# Mutating a nanobody against a rhodanese domain-containing protein

The target is a rhodanese domain-containing protein.

Target sequence: MSRIDRVLEAARRRYRRLAADQVPEAARRGAVLVDIRPQAQRAREGEVPGALVIERNVLEWRCDPTSDARLPQAVDDDVEWVILCSEGYTSSLAAASLLDLGLHRATDVVGGYRALAAGGVLAELGGAVGG

Starting nanobody, numbered sequentially along the chain: DVQLVESGGGLVQAGGSLRLSCAASGFTISNSVMYWGRQAPGKGREWVSGIQTKFGDTIYASSVKGRFTISRDNAKNTLYLQMNNLKPEDTALYYCAKGGGQKRPRNPLYAMDYWGQGTQVTVSS

A model of the two together, with the target as the first chain:
């Protein structure tokens, strides 16, 4: 097992991940979906309707409710942040970094964008966050 | 000292438009989270819209989404709210506010560092 695999497993033990089919209900309950994929990857793969696009390198400052750089959605520690990447790997590390800030409802999606697309879930997201 | 001064309110017919301005002094708005809120007669304060002024990210209350647009001009240190297709239920005192950097309740308006005196918007049927 690689060192990064151990870190990834440790990160994932700190919270409960969402399955792709759970994401539409999370959006309906007010979760903030965040797509951390680079622009080139989104262009090749497709967008996530209703998700905010935040570059991975600034994510913590954008989600921290005490940061001047925070998103308007970053209102307190109780915001449910749902982090998406392409396949659900770097998003687990990102979720763990948000947990380190005290954002105790941070999570990610098993299988990332590709699982959402494969499951036919993306169509449900446009209606859930457009509201 | 920090001041936020709203202007652009007035009386308008339903379906009409107004553009509100919020002139900030005593700080620069260029990298902060700014909000518009409102208070209708006999009701509590309601958040309307927010913007992160450097990056341009916005949020809207569901009651105004698609009709209102928040914007800013960092060079003029001014926040704007374009209000289109106004309805009688939009009648309220509108104020701008600067969001704080401390842990806050979910409604950002109750944890603001600074807010203005407001400008009255009245929408007649």
């Amino acid at each position: 097992m690689s060192r990064i695999d151990r870190v990834l497993e440790a990160a994932r033990r700190r919270y409960r991940r969402l399955a792709a089919d759970q994401v539409p209900e999370a959006a309906r309950r007010g979760a903030v979906l965040v797509d951390i994929r680079p622009q080139a990857q989104r262009a090749r793969e497709g967008e996530v309707p209703g998700a905010l696009v935040i570059e991975r390198n600034v994510l913590e400052w954008r989600c921290d409710p005490t940061s001047d750089a925070r998103l308007p959605q970053a209102v307190d520690d109780d915001v449910e942040w749902v982090i998406l990447c392409s396949e659900g790997y770097t998003s687990s590390l990102a979720a763990a970094s948000l947990l380190d800030l005290g954002l105790h409802r941070a999570t990610d999606v098993v299988g990332g964008y590709r699982a959402l697309a494969a499951g036919g879930v993306l169509a449900e997201l446009g209606g859930a966050v457009g509201g | 000292d920090v001041q936020l001064v709203e202007s652009g309110g007035g009386l308008v017919q339903a379906g009409g438009s107004l553009r509100l301005s919020c002139a900030a002094s005593g700080f620069t708005i260029s990298n902060s989270v700014m909000y518009w809120g409102r208070q209708a007669p006999g009701k509590g304060r309601e958040w309307v819209s927010g913007i992160q002024t450097k990056f341009g990210d916005t949020i809207y209350a569901s009651s105004v989404k698609g009709r209102f647009t928040i914007s800013r001009d960092n060079a003029k240190n001014t926040l704007y709210l374009q209000m289109n297709n106004l309805k009688p239920e939009d009648t309220a005192l509108y104020y701008c506010a600067k969001g704080g950097g401390q842990k806050r309740p979910r409604n950002p308006l109750y944890a603001m560092d600074y807010w203005g005196q407001g400008t009255q918007v009245t929408v007649s049927s």

All structures and binding outcomes here are computed predictions, not measurements.

## G50E+G101P

Following G50E+G101P, how does the nanobody compare with the starting design? It is predicted to bind far worse. Binder G50 originally grazes the target's P72, and G101 its T66 and R70, but the mutant cannot be placed reliably. A bulky charge or a rigid proline may fit poorly where glycine sat.

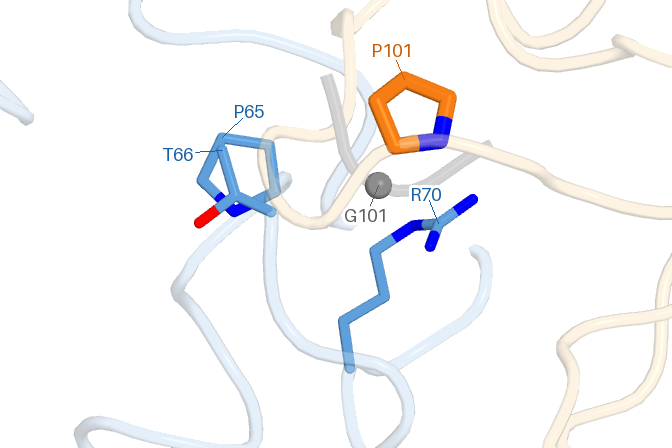
G101P overlaid on the earlier pose, with the old side chain gray, the new one orange and target residues P65, T66 and R70 blue. Each close-up shows one of several predicted models, with close polar atoms joined by dashes; the discussion ignores those that don't recur across predictions.

## D57Q+K103H

Is D57Q+K103H predicted to bind more strongly? No, it appears much weaker, with no dependable binding position. Binder D57 had a salt bridge to target R62 and rested against L71, while binder K103 skimmed target T66. Glutamine may give up that charge pairing without adding much in return, though K103H could also be responsible.

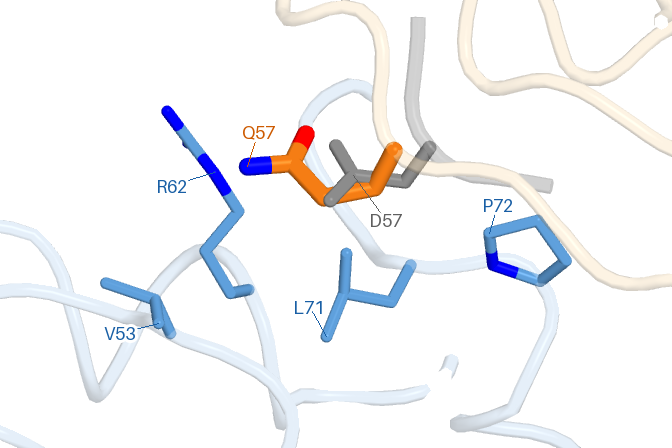
D57Q beside target residues V53, R62, L71 and P72.

## I51W+P105T

How would you describe the impact of I51W+P105T on binding? Strongly negative, by prediction. Binder I51 and P105 only brush the target's P72 and D76, respectively, and the mutant's placement is uncertain. Such slight contacts do not explain the drop.

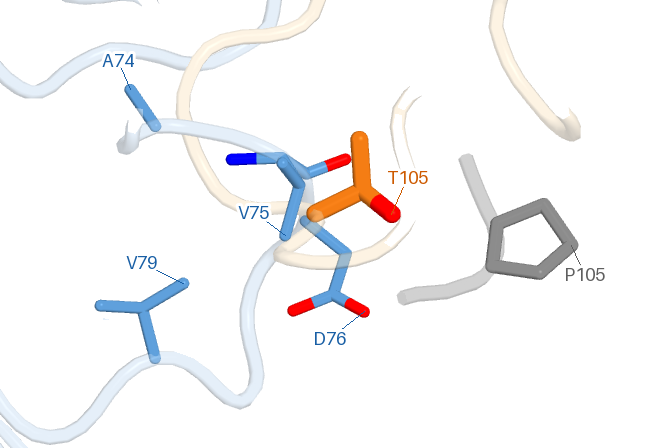
P105T overlaid on the earlier pose, near target residues V75 and D76.

## V33I+P105L

With V33I+P105L, how does binding compare with the best design so far? It is predicted to be worse, so the starting design stays. Binder V33 nestles against target R70 and P72, whereas P105 hardly reaches target D76. The mutant has no clear docking position; isoleucine's extra carbon may crowd a snug spot.

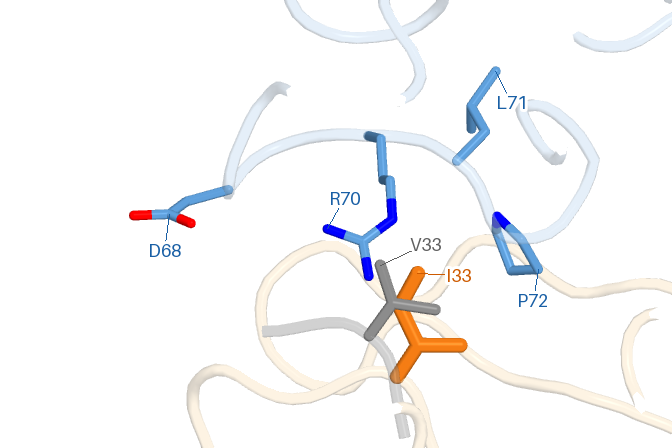
V33I among target residues D68, R70, L71 and P72.

## G101K+P105A

Is G101K+P105A expected to bind more strongly? Yes, it appears to, and it becomes the best design so far. Where glycine made only glancing contact, binder K101 lies against target T66 and forms a salt bridge with D68. Binder A105 now meets target V75 and makes a backbone hydrogen bond to D76, which proline scarcely reached.

Lysine plausibly suits this acidic loop, and removing proline may free the binder's backbone, but their contributions cannot be separated.

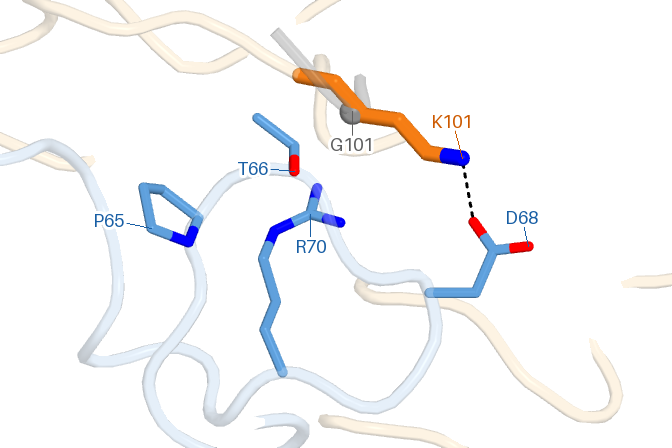
G101K with target residues P65, T66, D68 and R70.

## V33I+K103R

What does adding V33I+K103R do to binding? The computed effect is strongly negative, leaving no trustworthy pose. Beforehand, binder V33 sits against target R70 and P72, and K103 shares a backbone-to-backbone hydrogen bond with target D77. Both mutations preserve the side chain's general chemistry, so size or shape may be the issue.

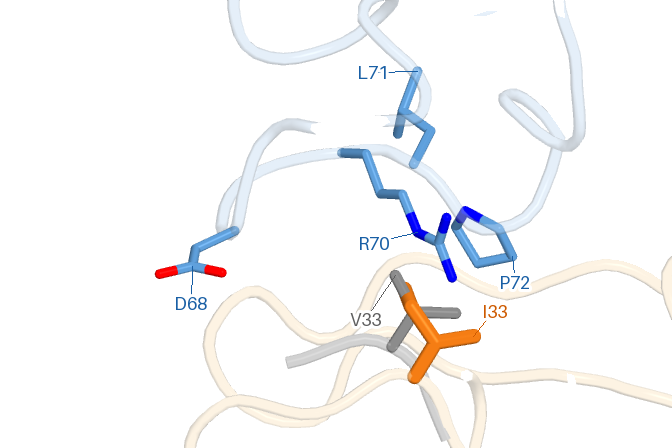
V33I next to target residues D68, R70, L71 and P72.

## G100S+K103F

After G100S+K103F, how does the binder compare with the best design so far? Its predicted binding is far worse. Binder G100 and K103 had made backbone hydrogen bonds to target R70 and D77, respectively; the mutant's contacts are unresolved. Trading lysine for an oily ring near acidic residues could be costly.

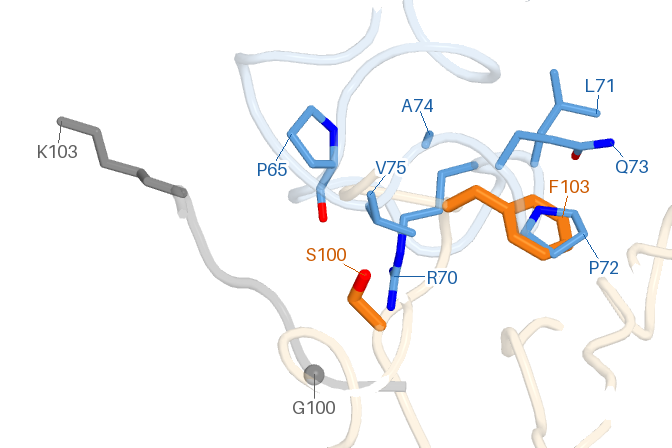
G100S+K103F overlaid on the earlier pose, with target residues including P65, R70, P72 and V75.

## V33I+A105S

Is V33I+A105S predicted to tighten binding? No, it appears to weaken it greatly. Without a reliable pose, neither V33's contacts with target R70 and P72 nor A105's with target V75 and D76 can be traced in the mutant. This third loss involving V33I casts suspicion on isoleucine, although it has always had a partner.

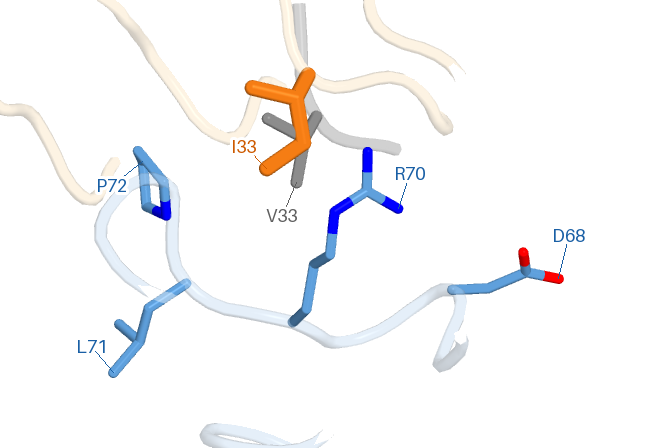
V33I and the target's D68, R70, L71 and P72.

## F55V+D57Y

How would you describe the effect of F55V+D57Y? Very negative, according to the prediction, which yields no convincing complex. Binder F55 had covered target R62 and A69, while D57 paired with that arginine and touched target L71. Valine may be too small to replace the ring, but this pair alone cannot assign blame.

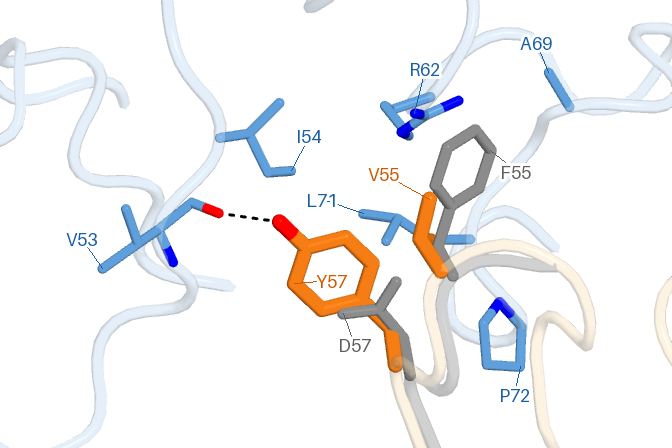
F55V+D57Y with target residues including I54, R62, A69 and L71.

## F55E+T58W

Following F55E+T58W, how does binding compare? It is modelled as far worse, and the binder's position is uncertain. Glutamate removes the aromatic face that lay on target R62 and A69, while tryptophan adds bulk where binder T58 made a backbone hydrogen bond to target Q73. Either could upset the fit.

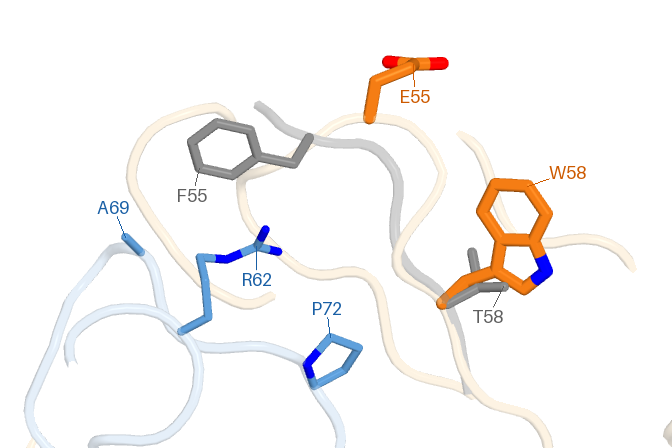
F55E+T58W overlaid on the earlier pose, near target residues R62, A69 and P72.

## G100S+A111T

Is G100S+A111T predicted to bind more strongly? Yes, it appears to, and both mutations carry forward. Binder S100 keeps the backbone hydrogen bond to target R70, while T111 touches target V75 less than alanine did.

Elsewhere, binder K101 settles against target D68 and binder R104 against target P65 and D76, although A105 loses its hydrogen bond to that aspartate. The benefit may come from a shift in CDR3, the binder's third binding loop. Serine's acceptance here also points toward K103F in the earlier loss.

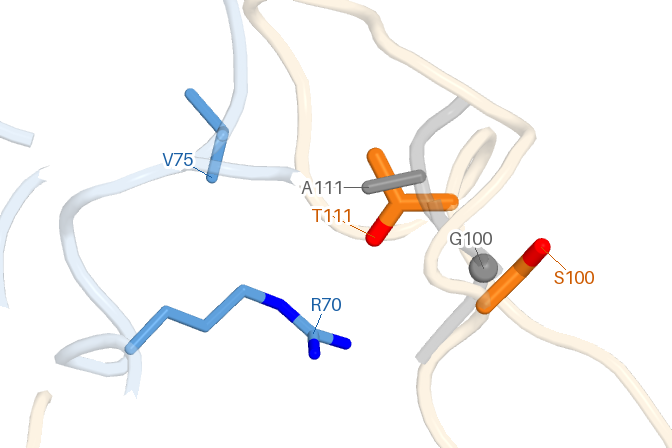
G100S+A111T with target residues R70 and V75.

## F55I+S100D

What impact does F55I+S100D have on binding? A large negative one is predicted. Binder I55 still reaches target R62 but loses A69, and binder D100 only grazes target R70, without the backbone hydrogen bond. Either loss could matter, and placing an acid near an arginine evidently does not guarantee a salt bridge.

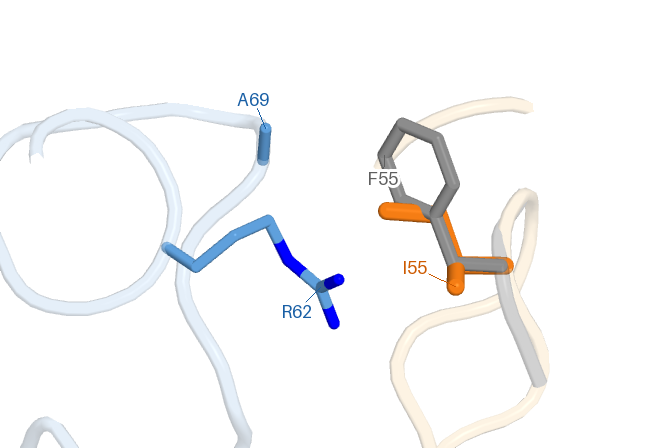
F55I beside target residues R62 and A69.

## D57Y+T111A

With D57Y+T111A, how does the binder compare with the best design so far? It is predicted to bind better, and takes its place. Binder Y57 gives up the salt bridge but spreads across target I54, R62 and L71. The restored A111 makes no lasting target contact.

Binder Y35 also gains packing against target P72, while binder A105 and R106 lose backbone hydrogen bonds to target V75 and D76, respectively. Tyrosine's broad ring may repay the lost charge, which makes F55V the likelier culprit in F55V+D57Y.

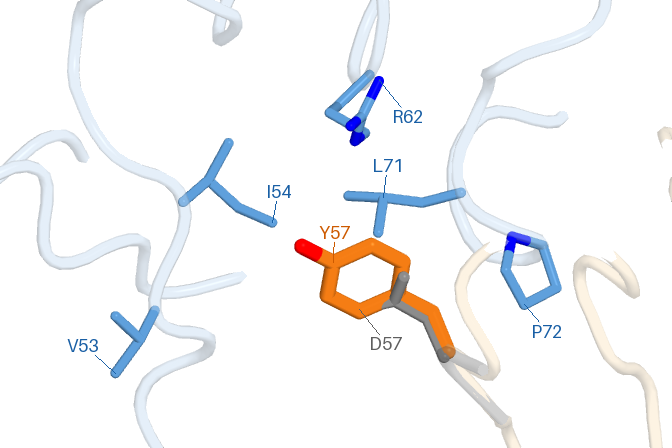
D57Y among target residues V53, I54, R62, L71 and P72.

## T58I+A105H

Is T58I+A105H expected to strengthen binding? No, it appears to weaken it. Binder I58 loses threonine's backbone hydrogen bond to target Q73 and merely brushes it and P72. Binder H105, like alanine, only skims target V75 and D76, so the lost bond is the more visible explanation.

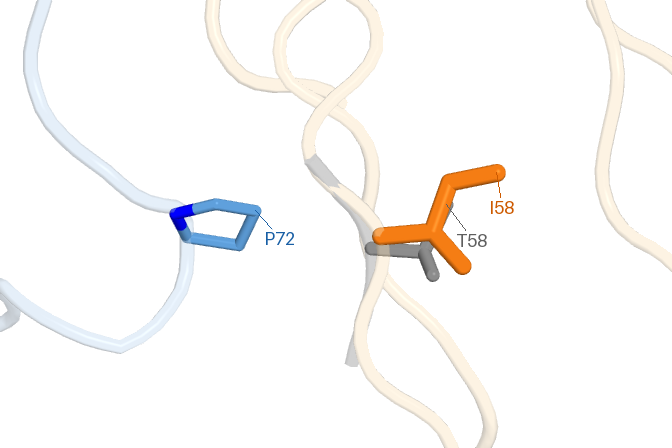
T58I beside target residue P72.

## K101E+A105M

How would you describe the impact of K101E+A105M? Strongly negative, as computed, with no settled binding position. Binder K101 had lain along target T66 and formed a salt bridge with D68, while A105 made little contact with target V75 and D76. Glutamate probably repels the target's D68, though methionine may contribute too.

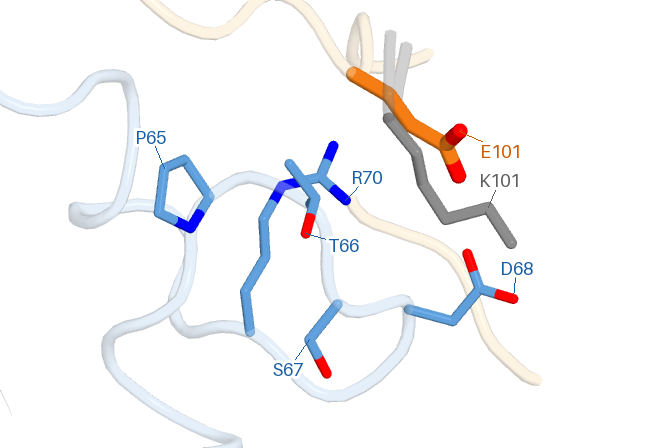
K101E with target residues P65, T66, S67, D68 and R70.

## D57Y+G100S+G101K+P105A

The best design overall carries these four mutations. It is predicted to bind far better than the start, with a confidently modelled interface.

Final sequence: DVQLVESGGGLVQAGGSLRLSCAASGFTISNSVMYWGRQAPGKGREWVSGIQTKFGYTIYASSVKGRFTISRDNAKNTLYLQMNNLKPEDTALYYCAKGSKQKRARNPLYAMDYWGQGTQVTVSS

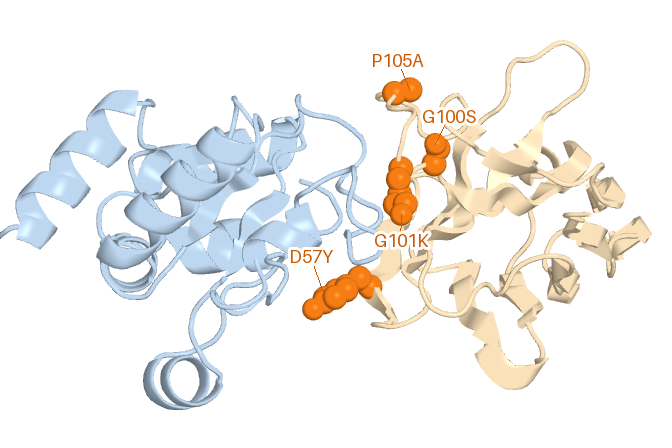
The final complex, with the target pale blue, the binder pale orange and side chains that differ from the start as orange spheres.

## What this target wants from a binder

The predictions favor a binder that covers the target's helical R62 and the loop from P65 to D76. Aromatic rings at binder positions 55 and 57 suit the patch formed by target I54, R62, A69 and L71. The binder's compact V33, aromatic Y35 and hydrophobic I59 surround target P72, and its P108 rests on target V75. Binder Q52, T58 and S100 supply backbone-involving hydrogen bonds with target D68, Q73 and R70, respectively.

In CDR3, the predictions favor positive side chains facing the target's acids: K101 at D68, and R104 and R106 at D76, even though R106 also sits near the target's own positive R105. Alanine is the preferred residue among those tried at binder position 105.

Mutants fare worse when they enlarge binder V33, remove the F55 ring, put acids at 100 or 101, or replace T58 or K103. Because every mutation came paired with another, these cautions are inferences about individual residues.